The target is small ribosomal subunit protein bS6 from a Deltaproteobacteria bacterium.

Target sequence: MRDYESMVLISPDLNPEEAKGVIEDLKRMITSAGGEVVRVEEWGLRDLAYPIKKKTKAYYFLLYFRAKAGFTAEYERNLELREDVLRYLTLRLEDGIPPAKGEEKACSTSTG

Starting binder: RLSAAELLPVGDAALALAEELTSEDEDVELEPQEFTYTLADGRTVPARYEARRRDGTLTIEGFWYYDDADDRWYRVESFIFRR

Modelled complex:
Amino acid sequence: MRDYESMVLISPDLNPEEAKGVIEDLKRMITSAGGEVVRVEEWGLRDLAYPIKKKTKAYYFLLYFRAKAGFTAEYERNLELREDVLRYLTLRLEDGIPPAKGEEKACSTSTG
Amino acid sequence: RLSAAELLPVGDAALALAEELTSEDEDVELEPQEFTYTLADGRTVPARYEARRRDGTLTIEGFWYYDDADDRWYRVESFIFRR
């Protein structure tokens, strides 16, 4: 099993629910291959530094998952077939999947 | 090593540079190209790419970056940069 980080940019032509559906398809592909999806970070609809297929925005998703070596070829092939995926970039993480960003809760306020 | 979020703009920059070196009306495979990208936090990243234009479509076919901490080049294993 190897750890991976994958940034996937999805067409702004999809609504947020459709964009999440694409990600759910990817998660199913990962789990069907015996992998594990550890976390998905949704960065929302953001501006692109350069237009892609004349789009200036994309939905950004960052997936952290575990999978067998060799799975990335199947993953890449699937992503390349999807017209709703504008960009992707997948990296192997040799130092493990980073913990989710913590969020400070308001109830932590107190007086000494 | 760089995160996917940090490498994404580097790949987009490679596309922009390859577009400057090619013409939409010519099919071409570029020799490997190198450049340096400055990240938003000021770090500089040496990068290397291979690109091809076919039937007007420009595609990055190979993509590498240099990591100062590890003193080595890393090949990006899986990506799509095309316009």

All structures and binding outcomes here were predicted by computer, not measured.

## Variant 1: positions 8 and 16

In the binder's first helix, leucine 8 went to isoleucine and alanine 16 to leucine. Leu8 had rested against target Leu9 and Tyr60, and Ala16 against target Tyr50. Predicted binding improved, and this became the template.

Ile8 kept target Leu9 but traded Tyr60 for Met7, while Leu16 stayed on target Tyr50. Binder Phe63 also reached target Leu89. Better hydrophobic fit is plausible, though neither replacement can be credited alone.

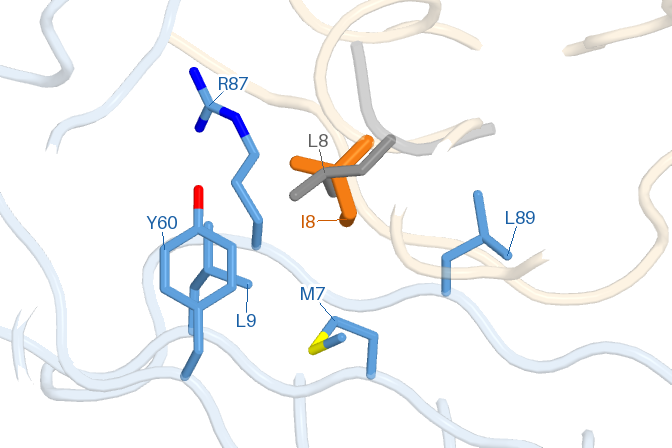
Leucine 8 (gray) to isoleucine (orange), with target Met7, Leu9 and Tyr60 in blue. Here and below, any dashes link polar atoms that lie close in one sampled model; only those that persist from model to model count as bonds in the text.

## Variant 2: positions 8 and 82

Isoleucine 8 went to valine and, on the binder's fifth strand, arginine 82 to leucine. Ile8 had touched target Met7 and Leu9; Arg82 had hydrogen-bonded to target Glu80 and Arg87. Computed binding went down sharply, and no reliable complex emerged. Reduced helix packing and a lost polar side chain may both have mattered.

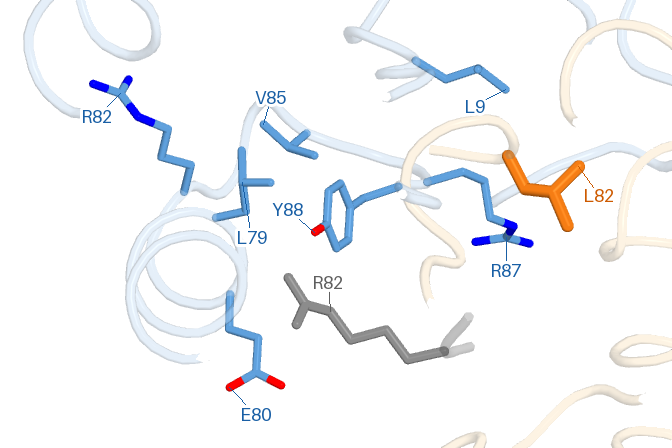
Arginine 82 to leucine, overlaid on the template's pose, near target Glu80, Val85 and Arg87.

## Variant 3: positions 9 and 15

Proline 9 to leucine and leucine 15 to glutamate changed helix residues that only grazed target Tyr50 and Arg87, respectively. The pair was predicted to be very damaging, leaving the binder's placement uncertain. Such marginal contacts do not explain the loss.

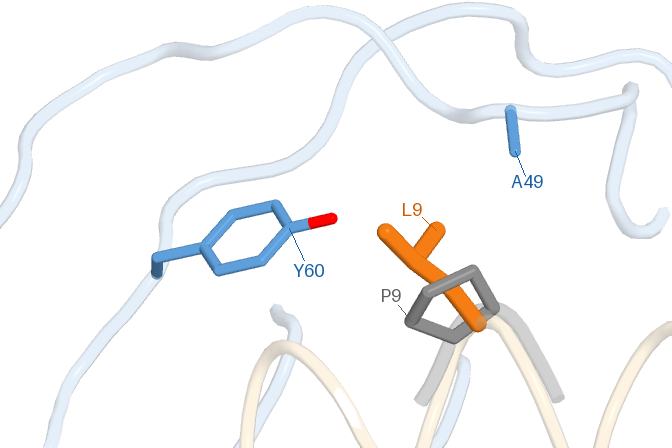
Proline 9 to leucine, near target Ala49 and Tyr60.

## Variant 4: positions 5 and 76

Alanine 5 to tyrosine altered the helix contact with target Trp43, and valine 76 to tyrosine a loop contact with target Leu89. This was expected to hurt badly. The binder found no convincing placement, perhaps because these sites could not accommodate both rings.

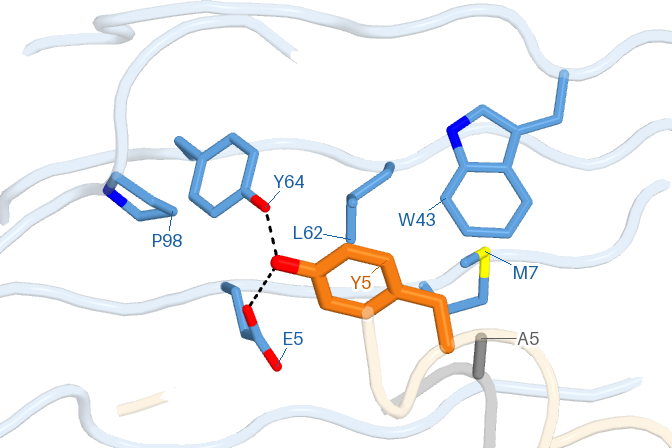
Alanine 5 to tyrosine, among target Glu5, Met7, Trp43 and Leu62.

## Variant 5: positions 81 and 82

On the strand, phenylalanine 81 went to isoleucine and arginine 82 to histidine. Phe81 had lain across target Arg87 and Leu89, while Arg82 engaged target Glu80 and Arg87. Predicted binding was essentially unchanged, so the template stayed.

Ile81 still touched target Arg87, and His82 hydrogen-bonded to target Glu80. Keeping a hydrophobic residue beside a hydrogen-bonding one apparently sufficed.

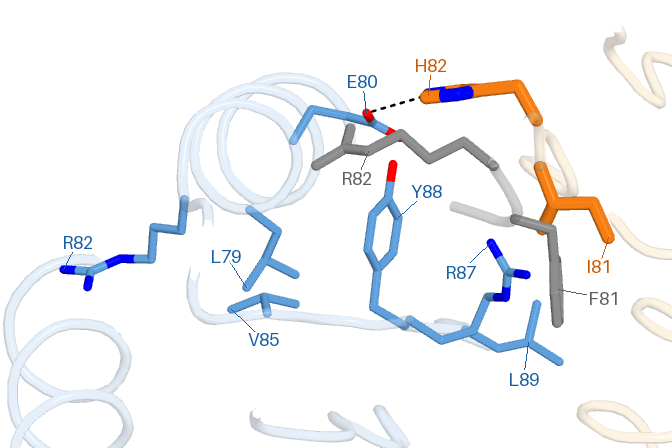
Phenylalanine 81 to isoleucine and arginine 82 to histidine, with target Glu80, Arg87 and Leu89.

## Variant 6: positions 1 and 81

Arginine 1 went to isoleucine and phenylalanine 81 to lysine. The N-terminal Arg1 had formed a salt bridge with target Glu94; Phe81 had covered target Arg87 and Leu89. The result was computed to be strongly unfavorable, with no dependable binding mode. Losing the bridge or placing positive charge beside target Arg87 could be responsible.

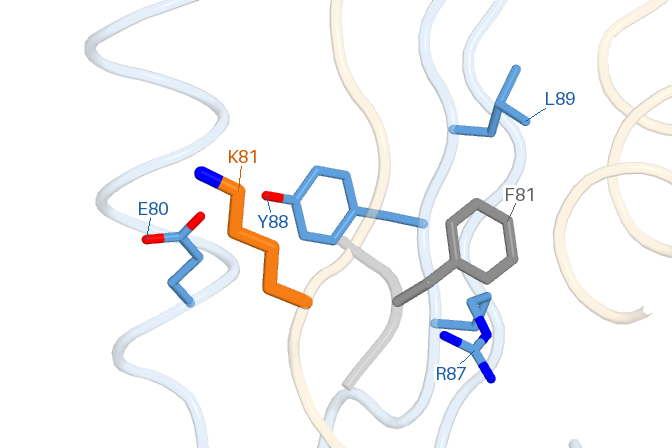
Phenylalanine 81 to lysine, beside target Arg87, Tyr88 and Leu89.

## Variant 7: positions 4 and 83

Alanine 4 to glycine was paired with arginine 83 to glutamate. Helical Ala4 had contacted target Glu5, and C-terminal Arg83 had hydrogen-bonded to the backbone of target Pro51. Predicted binding was greatly reduced. The binder shifted and neither new residue held a steady contact. Glycine may have loosened the helix, and glutamate cannot donate arginine's hydrogen bond.

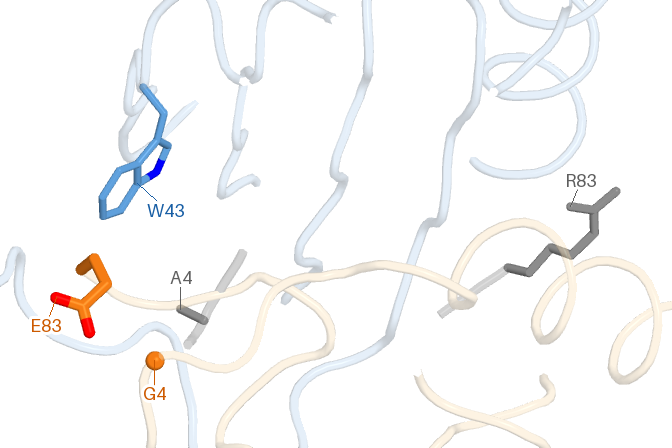
Alanine 4 to glycine and arginine 83 to glutamate, with target Trp43 and the template overlaid on the new pose.

## Variant 8: positions 1 and 15

Arginine 1, the partner of target Glu94, went to tyrosine, and leucine 15, which brushed target Arg87, to phenylalanine. Computed binding fell steeply, and no trustworthy complex formed. The missing salt bridge was again a suspect, although phenylalanine may have contributed.

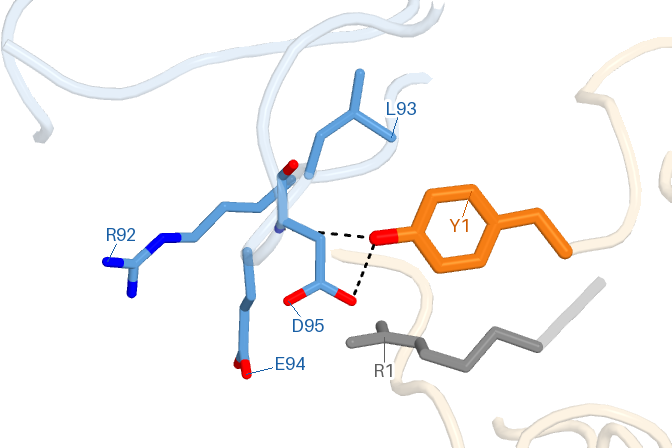
Arginine 1 to tyrosine, near target Arg92, Glu94 and Asp95.

## Variant 9: positions 68 and 80

Aspartate 68 went to alanine and isoleucine 80 to tryptophan. Asp68, in a loop, had no steady target contact; Ile80, on the strand, touched target Glu76, Leu79, Glu80 and Tyr88. The pair was predicted to be advantageous and entered the template.

Trp80 lay against target Glu80 and Tyr88, keeping the backbone hydrogen bond to the latter. Its broad ring may have covered this patch better, but the contacts alone do not explain the gain.

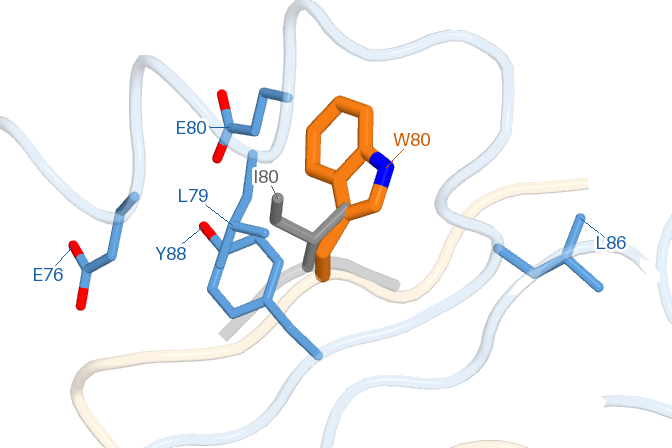
Isoleucine 80 to tryptophan, with target Glu76, Leu79, Glu80 and Tyr88.

## Variant 10: positions 77 and 80

Glutamate 77, a loop residue without a steady partner, went to arginine, and tryptophan 80, against target Glu80 and Tyr88, to methionine. Computed binding went up, making this the template.

Met80 kept those contacts and added target Val85, Leu86 and Arg87. Arg77 grazed target Glu76, and binder Arg82 gained a salt bridge to target Glu80. Flexible methionine probably followed the surface more closely, while the charge reversal may have suited the acidic target helix.

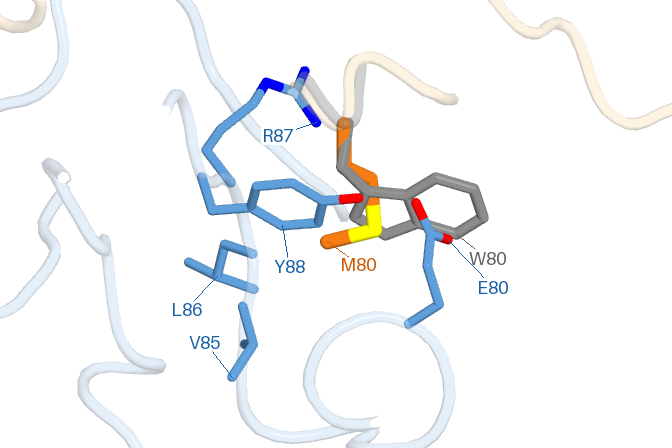
Tryptophan 80 to methionine, with target Glu80, Val85, Leu86, Arg87 and Tyr88.

## Variant 11: positions 12 and 81

Aspartate 12 went to asparagine and phenylalanine 81 to methionine. From the helix, Asp12 had touched target Tyr50 and formed a salt bridge with Arg87; binder Phe81 had rested on that same arginine and target Leu89. This was expected to hurt considerably.

Asn12 hydrogen-bonded to both of aspartate's partners but lacked the charge, and Met81 scarcely reached target Arg87. A looser hold on that arginine from both positions was the likely cause.

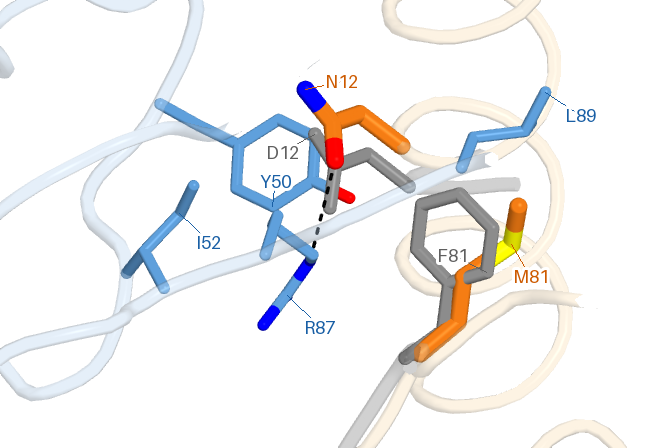
Aspartate 12 to asparagine and phenylalanine 81 to methionine, with target Tyr50, Arg87 and Leu89.

## Variant 12: positions 78 and 81

Serine 78 went to proline and phenylalanine 81 to asparagine. Just before the strand, Ser78 had hydrogen-bonded to target Glu76 and the Thr90 backbone; Phe81 had contacted target Arg87 and Leu89. Predicted binding was severely reduced.

Neither replacement held a contact, and binder Phe79 and Met80 lost their backbone bonds to target Tyr88. Proline, lacking an amide hydrogen, may have disrupted strand pairing, while asparagine removed hydrophobic surface.

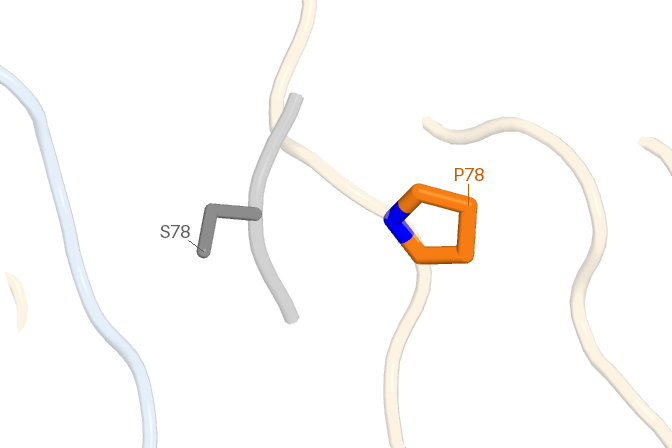
Serine 78 to proline, with the template overlaid on the new pose.

## Variant 13: positions 5 and 80

Alanine 5, against target Trp43, went to leucine, and methionine 80, against target Glu80 and Val85 through Tyr88, to alanine. The combination was computed to be highly unfavorable, and the binder could not be placed reliably. Crowding at position 5 and lost packing at 80 are both plausible.

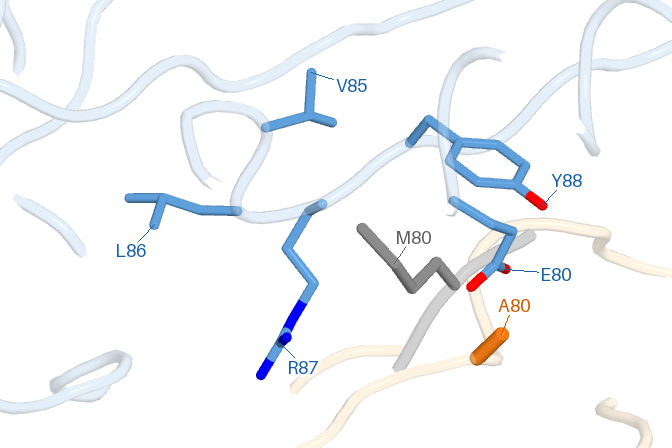
Methionine 80 to alanine, overlaid on the template's pose, with target Glu80, Leu86 and Tyr88.

## Variant 14: positions 78 and 80

Serine 78 to glycine accompanied methionine 80 to alanine. Ser78 had engaged target Glu76 and Thr90, and Met80 the patch around target Leu86. Computed binding went far down.

Gly78 kept only its backbone bond to target Thr90, and Ala80 only its packing against target Tyr88. Binder Arg1 also lost its salt bridge. The original side chains probably helped seat the strand.

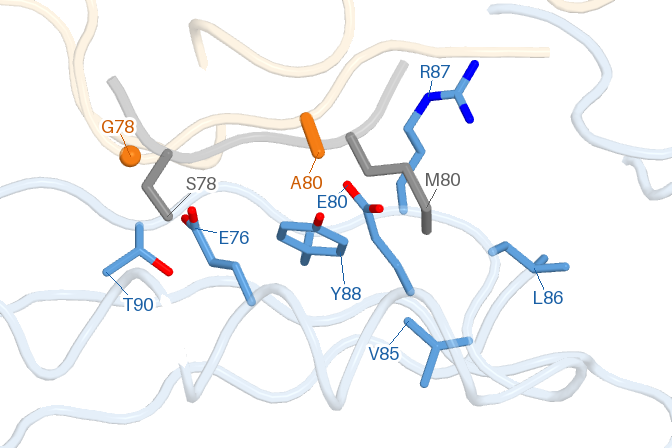
Serine 78 to glycine and methionine 80 to alanine, with target Glu76, Glu80, Tyr88 and Thr90.

## Variant 15: positions 76 and 82

Valine 76, on target Leu89, went to phenylalanine, and arginine 82, bonded to target Glu80 and Arg87, to lysine. This was predicted to be very damaging.

Phe76 additionally reached target Leu91 and Lys82 kept the salt bridge, but binder positions 78, 79 and 82 lost backbone hydrogen bonds. The extra packing seemingly came at the expense of strand pairing.

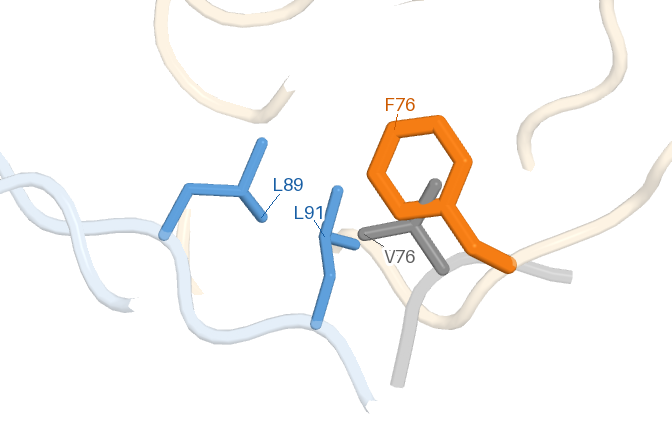
Valine 76 to phenylalanine, beside target Leu89 and Leu91.

## Variant 16: positions 1 and 13

Arginine 1, paired with target Glu94, went to proline, and helical alanine 13, at the fringe of target Tyr50, to leucine. Predicted binding was sharply reduced, with no well-defined complex. The lost charge pair could explain this, as could added bulk on the helix.

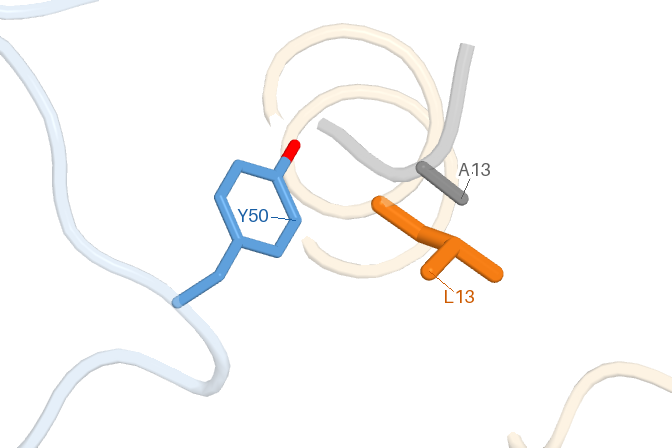
Alanine 13 to leucine, beside target Tyr50.

## Variant 17: positions 1 and 80

Arginine 1 and methionine 80 both went to tyrosine; they had contacted target Glu94 and the Leu86 patch, respectively. The pair was expected to hurt greatly and gave no credible complex. Since tryptophan had been accommodated at 80, size alone is a poor explanation, and losing Arg1 may have mattered more.

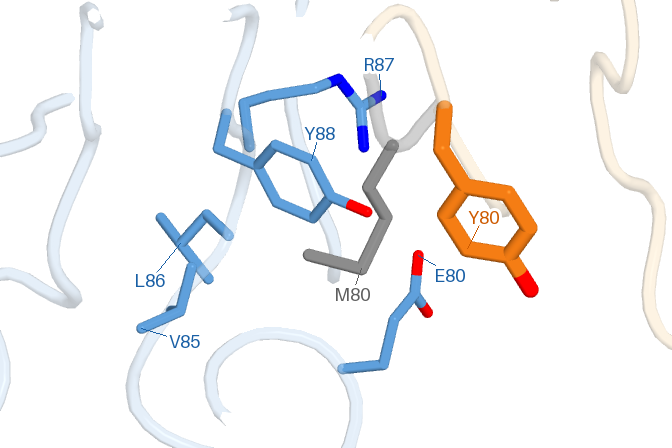
Methionine 80 to tyrosine, overlaid on the template's pose, with target Glu80, Leu86 and Tyr88.

## Variant 18: positions 12 and 76

Aspartate 12, against target Tyr50 and Arg87, went to asparagine, and valine 76, against target Leu89, to alanine. Computed binding dropped heavily, leaving the binding mode unresolved. Giving up a salt bridge and hydrophobic packing together was probably too costly.

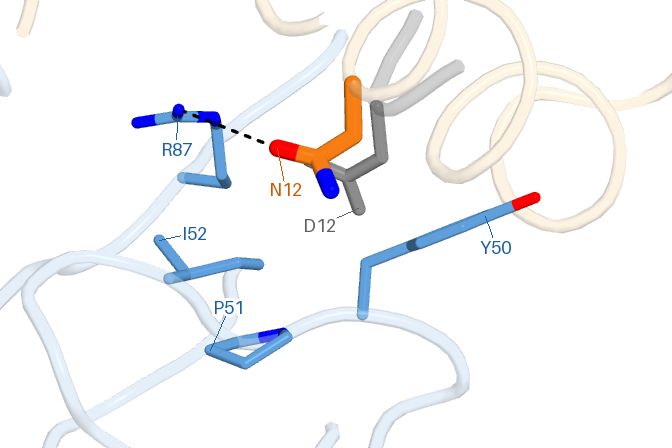
Aspartate 12 to asparagine, near target Tyr50, Pro51, Ile52 and Arg87.

## What the predictions favored

The best design was variant 10, with predicted binding greatly improved over the start and a confidently modelled interface. It carried Ile8, Leu16, Ala68, Arg77 and Met80.

Final binder: RLSAAELIPVGDAALLLAEELTSEDEDVELEPQEFTYTLADGRTVPARYEARRRDGTLTIEGFWYYDAADDRWYRVRSFMFRR

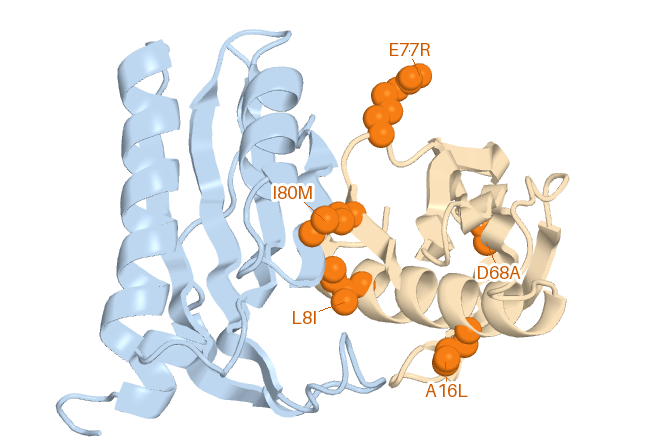
The final complex, with the target pale blue, the binder pale orange and side chains changed from the start as orange spheres.

Because replacements came in pairs, individual preferences remain inferences. The predictions favored a binder strand paired through its backbone with target Tyr88 and Thr90. Along it they favored serine at 78, a long, flexible hydrophobic side chain at 80, phenylalanine at 81, and arginine at 82 facing target Glu80. Isoleucine 81 with histidine 82 was tolerated.

On the helix, they favored alanine at 4 and 5, branched hydrophobic residues at 8 and 16 against target Met7 and Tyr50, and a negative charge at 12 for target Arg87. In the loops, they favored arginine at 1 for target Glu94 and valine at 76 against target Leu89.

They argued against removing these salt bridges, enlarging binder positions 5 or 76, shrinking 80, making 81 polar, or placing glycine or proline at 78, where the strand pairing begins.